# Editing a minibinder against a Pseudotabrizicola Hpt domain-containing protein

The target was an Hpt domain-containing protein from Pseudotabrizicola.

Target sequence: MIDWQIANDLKQAIGPEVFEEVVTVFFQETDSTLNRLLGATTADAMKSELHFMKGSALNLGFSDLAQICQRLESRAEAGESDLPLAQVKTIYSASQDEFSRRRAEMIA

Starting binder: MEIERTFLQVLKNFLPKEEAEEAQKLADKVKDPEGLLKLVKKIFEELGPRGKMPEIMVEAIDERIKELRQ

Here is the predicted structure of the unmutated complex.
């Protein structure tokens, strides 16, 4: 699920050209962060990657991604390292597909 | 002030909860749009260098300030 009002508010604030740059950077950085997260072996490393991904997701309205990141970040903060990190990949992939399909419907 | 509040929200999403609350308290004392943008820009510049988003936001804030001055 994507909160399209958040994405539209950002686009209005920074303009369509900068918004497209943000979207490109978001996907590039989230791909990298996911790779680091899936390879992480300590709770501290997982927390750090989940926190960064959560912040980025919130800015584009990737609400499902932000929610799973928040839940797992809280568990990592508590010291858990046996986390279902594959769920993050699944939700990110689904959100990416939703964003791509509906992107043209956002454009005025 | 909706555009300026959007920049504030982006900043808060990158901050730990306590720092985001402090940023909001400071922002609540600022009454003009340019002042709010300058506050948010300063805090983005003080963030660590993770990712490109802070730099992109600083540049966008600078452009918004130019628009307000016209």
């Amino acid at each position: 699920m994507i909160d399209w009002q958040i994405a539209n508010d950002l686009k209005q604030a920074i303009g369509p050209e900068v918004f497209e740059e943000v979207v490109t950077v978001f996907f590039q950085e989230t791909d990298s962060t996911l790779n680091r997260l899936l390879g992480a072996t300590t709770a501290d490393a997982m927390k750090s990657e989940l926190h960064f991904m959560k912040g980025s997701a919130l800015n584009l309205g990737f609400s499902d991604l932000a929610q799973i990141c928040q839940r797992l970040e809280s568990r990592a903060e508590a010291g858990e390292s046996d986390l279902p990190l594959a769920q993050v990949k699944t939700i990110y992939s689904a959100s990416q597909d939703e964003f791509s399909r509906r992107r043209a419907e956002m454009i005025a | 002030m909706e555009i300026e509040r959007t920049f504030l929200q982006v900043l808060k999403n990158f901050l730990p909860k306590e720092e985001a609350e402090e940023a909001q308290k400071l922002a609540d004392k600022v009454k003009d749009p340019e002042g709010l943008l300058k506050l948010v820009k300063k805090i983005f510049e003080e963030l660590g260098p993770r990712g490109k988003m802070p730099e992109i936001m600083v540049e966008a804030i600078d452009e918004r300030i130019k628009e307000l001055r016209q």

All structures and binding outcomes described here were computed, and none was measured.

## Isoleucine 3 to glutamate, threonine 6 to lysine, methionine 53 to phenylalanine

Predicted binding was reduced in this mutant. On the binder's first helix, Glu3 only grazed the target's Ala13, where isoleucine had packed, and Lys6 traded contact with target Leu10 for a salt bridge to Asp9. On the fourth helix, Phe53 kept methionine's contact with target Val22 and reached further, to Phe26 and Leu60 among others. The new contacts may not have made up for looser packing along the first helix, though no edit was isolated.

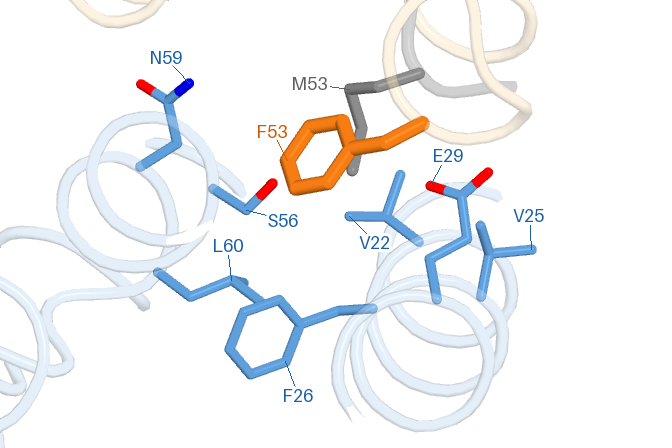
Methionine 53 to phenylalanine, with the old side chain gray, the new one orange and target residues, including Val22, Phe26 and Leu60, blue. The close-ups each come from a single predicted structure, whose polar contacts are dashed; the description keeps to bonds found in a majority of the models.

## Phenylalanine 7 to leucine, valine 10 to alanine, methionine 57 to tryptophan

The predicted effect of these edits was negative. The binder's Phe7 and Met57, on different helices, had both rested against target Ile14. Leu7 hardly reached it, and Trp57 lay against target Leu10 and Asn59 instead. Ala10 replaced valine's packing on Asn59 with a backbone hydrogen bond. Uncovering the hydrophobic Ile14 was a plausible cost.

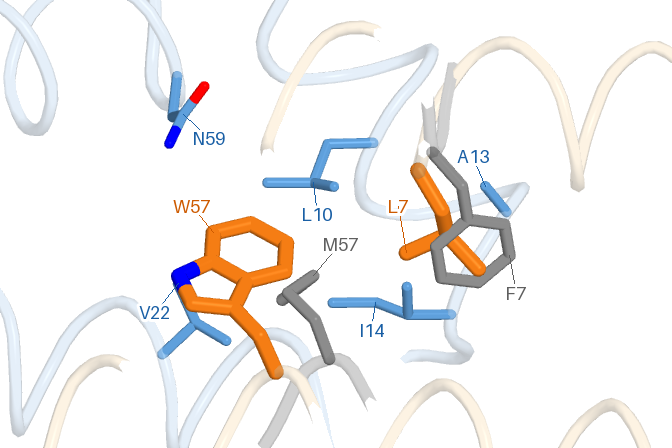
Methionine 57 to tryptophan and phenylalanine 7 to leucine, near target Leu10, Ile14 and Asn59.

## Valine 10 to leucine

This single edit made the binder much less likely to bind, by the model. Leucine kept the contact with target Asn59 and added target Leu10, but the binder's Thr6 lost that same Leu10, Met57 lost Ile14, and Arg50 lost its hydrogen bond to Thr33. The longer side chain probably displaced its neighbours, so one added contact came at the expense of others.

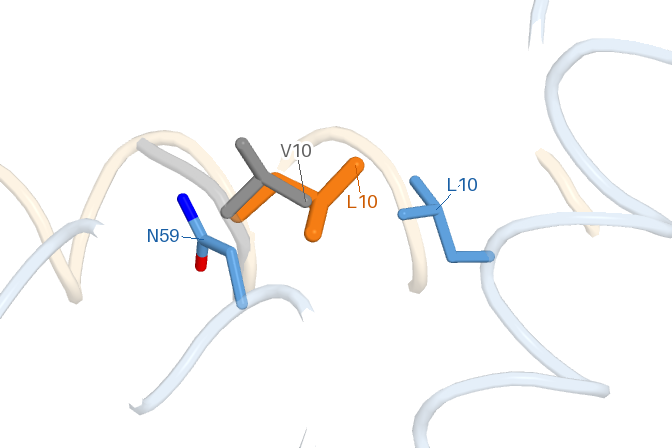
Valine 10 to leucine, beside target Leu10 and Asn59.

## Methionine 53 to lysine

Predicted binding was sharply reduced with lysine here, and the model could not place the binder confidently. Methionine had packed on target Val22. Lysine is similarly long and flexible but ends in a charge, which was probably costly to hold against a hydrophobic surface.

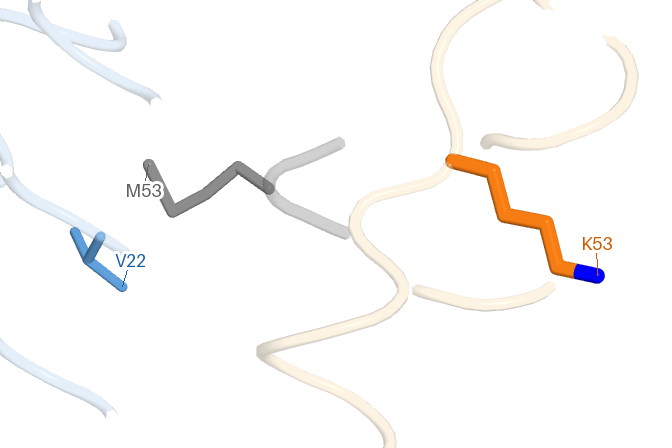
Methionine 53 to lysine, overlaid on the working design's pose near target Val22.

## Threonine 6 to glutamine, leucine 15 to glutamate, isoleucine 56 to arginine

Together these edits had a large negative predicted effect, leaving no reliable arrangement of the complex. Thr6 had packed on target Leu10 and Ala13, Ile56 on Glu21 and Val25, and the loop residue Leu15 had brushed His51. Arginine could in principle pair with Glu21, but the mutant also exchanged two hydrophobic side chains for charged ones, which may have disrupted packing.

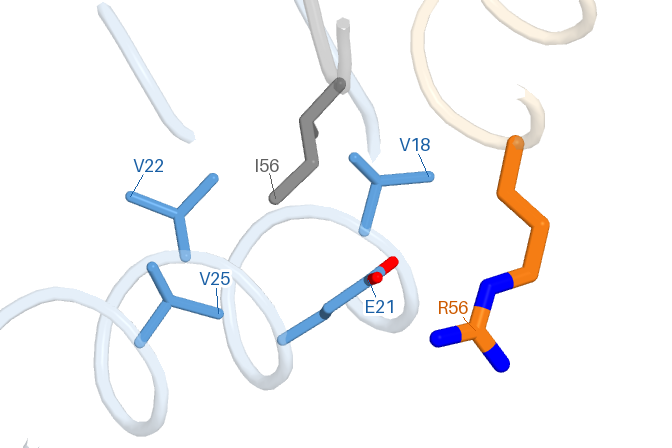
Isoleucine 56 to arginine, overlaid on the working design's pose near target Glu21, Val22 and Val25.

## Lysine 52 to asparagine, alanine 60 to glycine

The model rated this mutant far less likely to bind. Asn52 preserved the hydrogen bond to target Glu29, which used the binder's backbone, but removed a positive charge near that acid. Gly60 lost alanine's contact with target Ile14, and the binder's Glu59 now lay near the like-charged target Glu21. Glycine also tends to destabilize helices, so the fourth helix may have suffered in several ways.

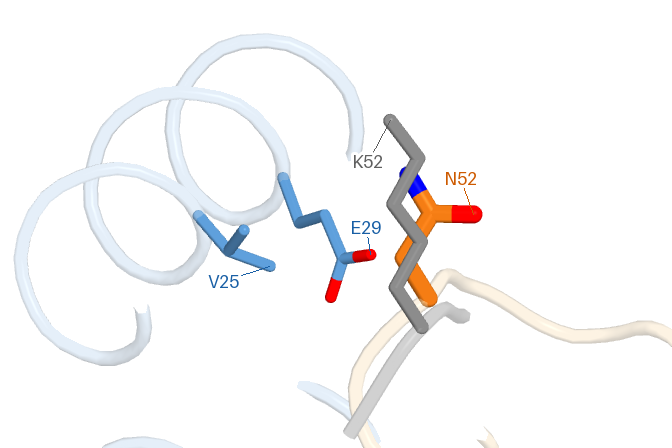
Lysine 52 to asparagine, near target Val25 and Glu29.

## Glutamine 9 to tryptophan

Tryptophan at this first-helix position reduced predicted binding. Glutamine had only skimmed target Asn59, whereas the new ring packed on Ile6 and Leu58. The binder's Arg50 again lost its hydrogen bond to target Thr33, but the contacts did not clearly explain why added hydrophobic packing fared worse.

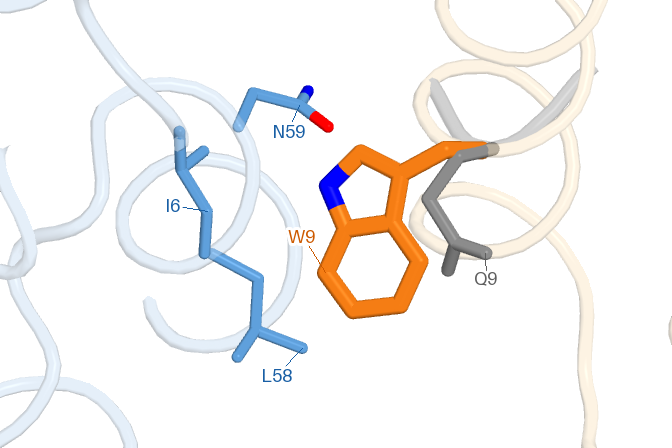
Glutamine 9 to tryptophan, near target Ile6, Leu58 and Asn59.

## Asparagine 13 to methionine, phenylalanine 14 to asparagine, arginine 50 to serine

Predicted binding was greatly reduced, and the binder's placement became uncertain. Asn13 had packed on target Leu58 and hydrogen-bonded to Asn59, while Phe14 had lightly touched the surface around Gly55. Arg50, in a loop, had formed a salt bridge with target Glu49 and lain against Phe52. Methionine lacks asparagine's amide and serine lacks arginine's reach and charge, so two polar anchors were probably lost together.

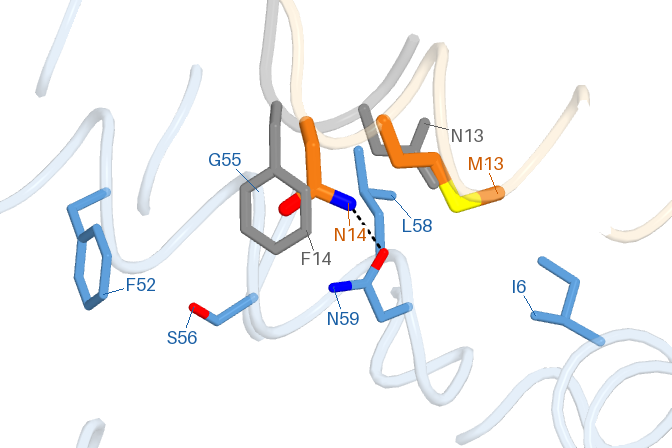
Asparagine 13 to methionine and phenylalanine 14 to asparagine, near target Gly55, Leu58 and Asn59.

## Phenylalanine 14 to leucine, leucine 15 to glutamate, isoleucine 56 to threonine

For this mutant the predicted effect was strongly negative, with no trustworthy model of the complex. Leu14 stayed hydrophobic, but Thr56 offered less nonpolar surface to target Val25 than isoleucine had. Glu15 was shared with an earlier poorly scoring mutant, which had also changed position 56, so the two positions could not be judged separately.

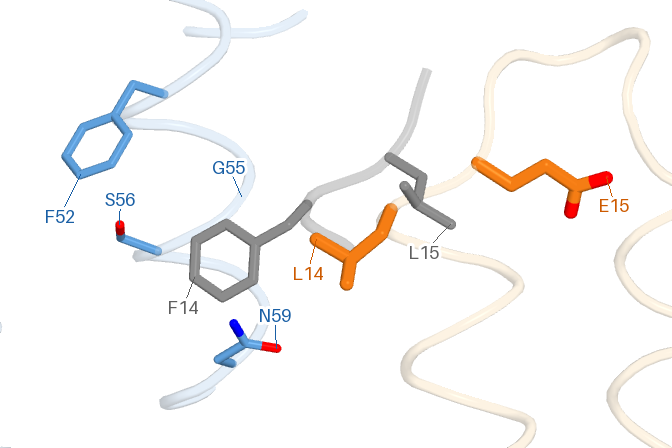
Phenylalanine 14 to leucine and leucine 15 to glutamate, overlaid on the working design's pose near target Phe52, Gly55 and Asn59.

## Valine 10 to arginine

With arginine here, the design was less likely to bind, by the model. Arg10 packed on target Leu10 and Asn59 and hydrogen-bonded to the backbone of Ile6 and Asn59. However, the binder's Asn13 lost its hold on Asn59, and Thr6 lost Leu10. As with leucine, a side chain longer than valine seemed to crowd out its neighbours.

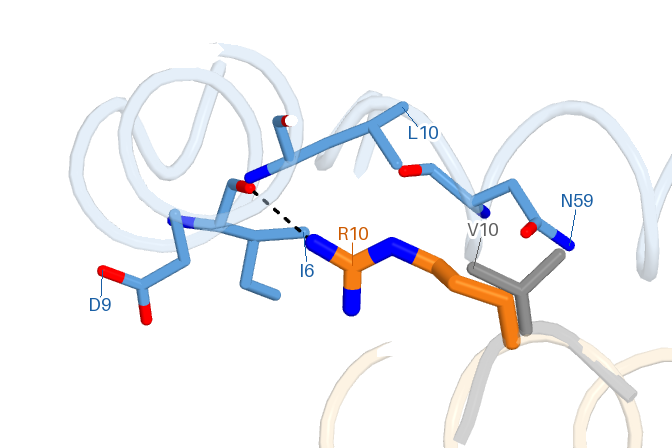
Valine 10 to arginine, near target Ile6, Leu10 and Asn59.

## Phenylalanine 14 to methionine, alanine 60 to glutamine

Predicted binding was improved, and this mutant became the working design. Met14, like phenylalanine, touched the target only lightly. Gln60 kept alanine's contact with target Ile14 and extended to Val18, while the binder's Ile56 shifted from target Val25 to Val22. Glutamine's longer side chain may have covered more of this hydrophobic patch, although either edit could have supplied the gain.

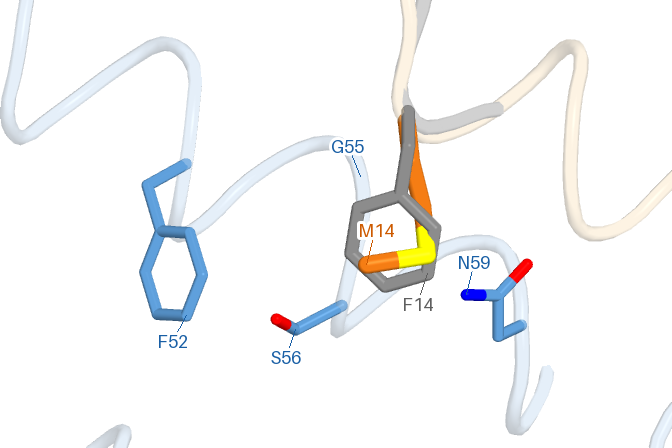
Phenylalanine 14 to methionine, near target Phe52, Gly55 and Asn59.

## Asparagine 13 to aspartate, leucine 15 to methionine, isoleucine 56 to phenylalanine

These edits reduced predicted binding severely, and the model settled on no dependable position for the binder. Asp13 put a charge against target Leu58 and could not donate a side-chain hydrogen bond to Asn59. Phe56 may have been too bulky for isoleucine's place on target Glu21 and Val22. Met15 was a milder change near His51, but its share was unknown.

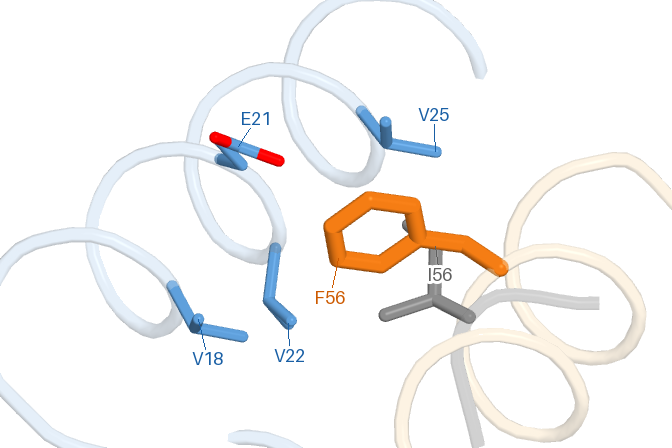
Isoleucine 56 to phenylalanine, near target Val18, Glu21 and Val22.

## Glutamate 45 to leucine

The predicted effect of leucine on the third helix was positive, and the edit was carried forward. Neither residue made a lasting contact with the target, so the interface did not explain the gain. Leucine may have steadied the helix, or removing a negative charge may have suited this acidic target.

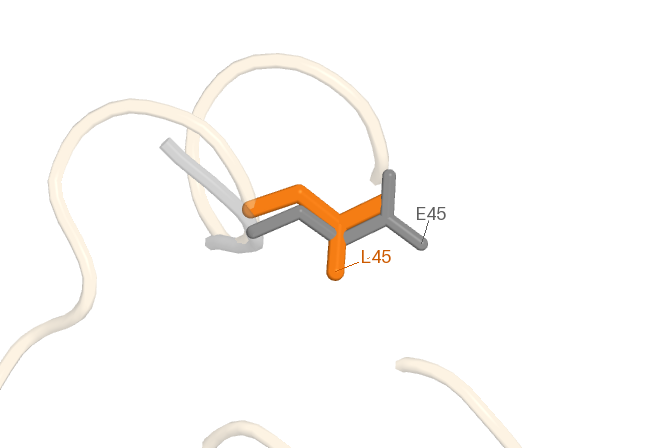
Glutamate 45 to leucine, with no target residue close enough to draw.

## Lysine 52 to glutamate, isoleucine 56 to lysine

This pair left the binder far less likely to bind, by the model. Glu52 kept the backbone hydrogen bond to target Glu29 and packed on Val25, but brought two negative charges together. Lys56 formed a salt bridge with target Glu21 while giving up isoleucine's packing on Val22. Repulsion and lost hydrophobic contact probably outweighed the new ion pair.

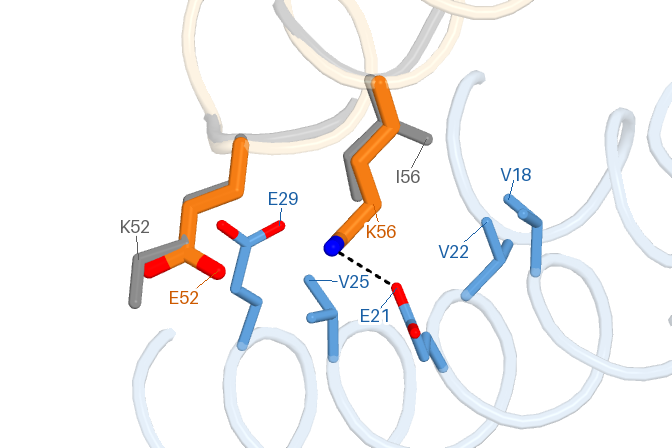
Isoleucine 56 to lysine and lysine 52 to glutamate, near target Glu21, Val22 and Glu29.

## Arginine 5 to lysine, glycine 48 to lysine, arginine 69 to glutamine

Predicted binding was improved, and all three edits joined the working design. They lay on the first helix, in a loop and on the fourth helix, respectively, and none touched the target consistently before or after. Any benefit was presumably indirect, through the binder's shape or charge distribution.

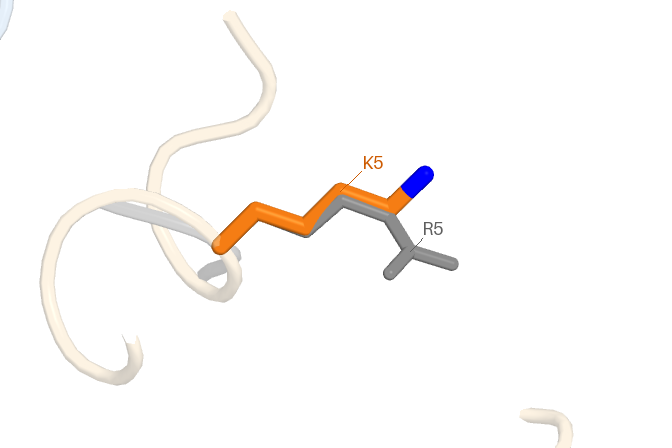
Arginine 5 to lysine, with no target residue near enough to show.

## Methionine 1 to phenylalanine, glutamine 60 to glutamate

The mutant's predicted binding was much reduced. Phe1 lost methionine's faint contact with target Asp9. Glu60 still packed on target Ile14 and Val18, but the binder's Arg64 lost a hydrogen bond to the backbone of Ala13. Glutamate is nearly glutamine's shape, so its charge beside hydrophobic residues was a likely cause, though it was not tested alone.

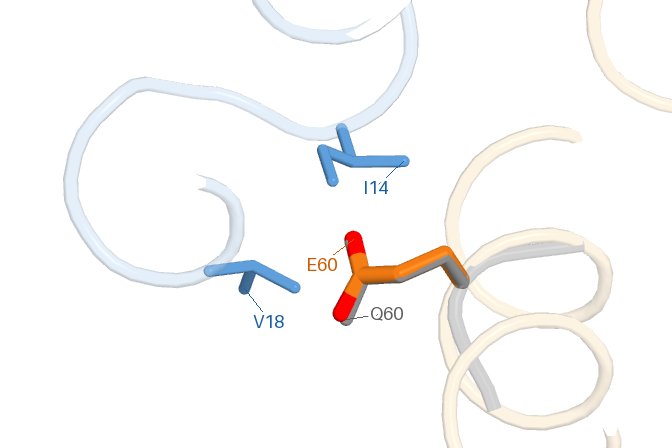
Glutamine 60 to glutamate, beside target Ile14 and Val18.

## Proline 16 to glutamate

Predicted binding was essentially unchanged by this loop edit, and the working design kept proline. Glutamate packed on target His51, which proline had only brushed, but the closer contact brought no evident benefit.

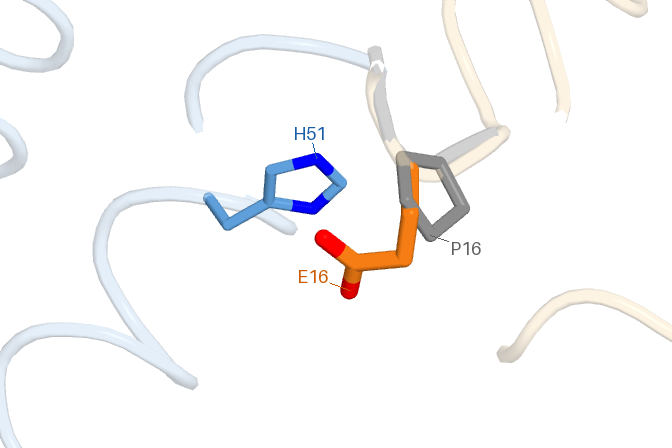
Proline 16 to glutamate, beside target His51.

## Valine 10 to alanine, glutamine 60 to asparagine

Shortening both side chains had a large negative predicted effect. Ala10 scarcely reached target Asn59. Asn60 kept target Ile14 and hydrogen-bonded to its backbone, but fell short of Val18. Reduced packing at both sites may have mattered more than the new contacts made by the binder's Met14 and Met53.

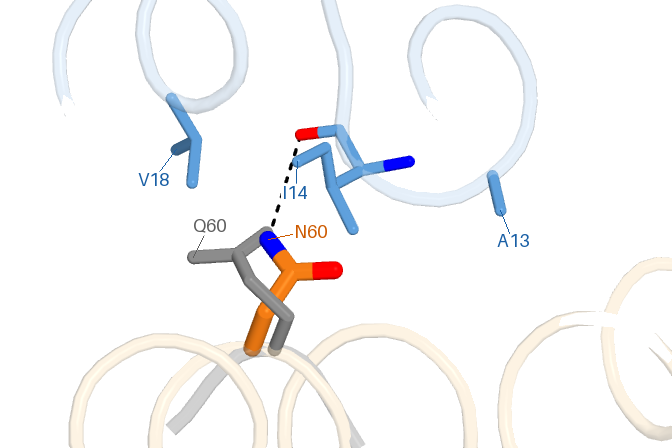
Glutamine 60 to asparagine, near target Ala13, Ile14 and Val18.

## The final design

The best design combined phenylalanine 14 to methionine, alanine 60 to glutamine, glutamate 45 to leucine, arginine 5 to lysine, glycine 48 to lysine and arginine 69 to glutamine. Its predicted binding was greatly improved over the start, and its interface was modelled confidently.

Final binder: MEIEKTFLQVLKNMLPKEEAEEAQKLADKVKDPEGLLKLVKKIFLELKPRGKMPEIMVEQIDERIKELQQ

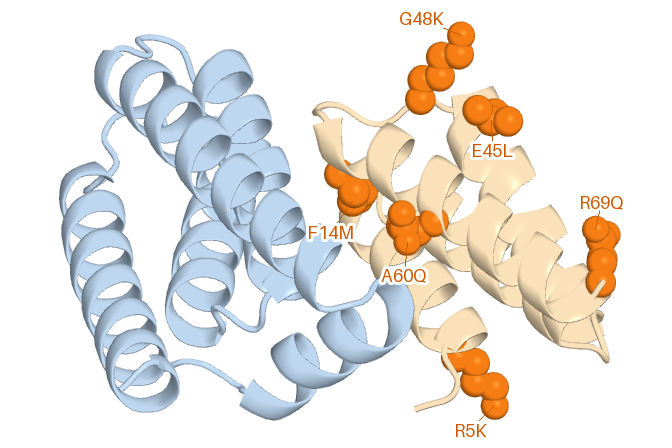
The final complex, with the target pale blue, the binder pale orange and side chains that differ from the start as orange spheres.

## What this target wants from a binder

The predictions favored close, uncharged packing on the target's helices. Binder Ile3, Thr6, Phe7 and Met57 covered target Leu10, Ala13 and Ile14, while Met53 and Ile56 covered Val22. Position 10 suited compact valine against target Asn59, and position 60 suited neutral glutamine, long enough to reach Val18.

The favored polar contacts were binder Asn13 to target Asn59, Arg50 to Glu49, the backbone of Lys52 to Glu29, and Arg64 to the backbone of Ala13. Edits away from the interface also improved predicted binding.

The clearest things to avoid, by the model, were longer side chains at binder position 10, lysine at 53 and tryptophan at 9, each tested alone. Combined edits also cautioned against replacing Asn13 or Ile56, shortening residue 60, or placing an acid at 52 or 60. New contacts did not pay when they displaced existing packing.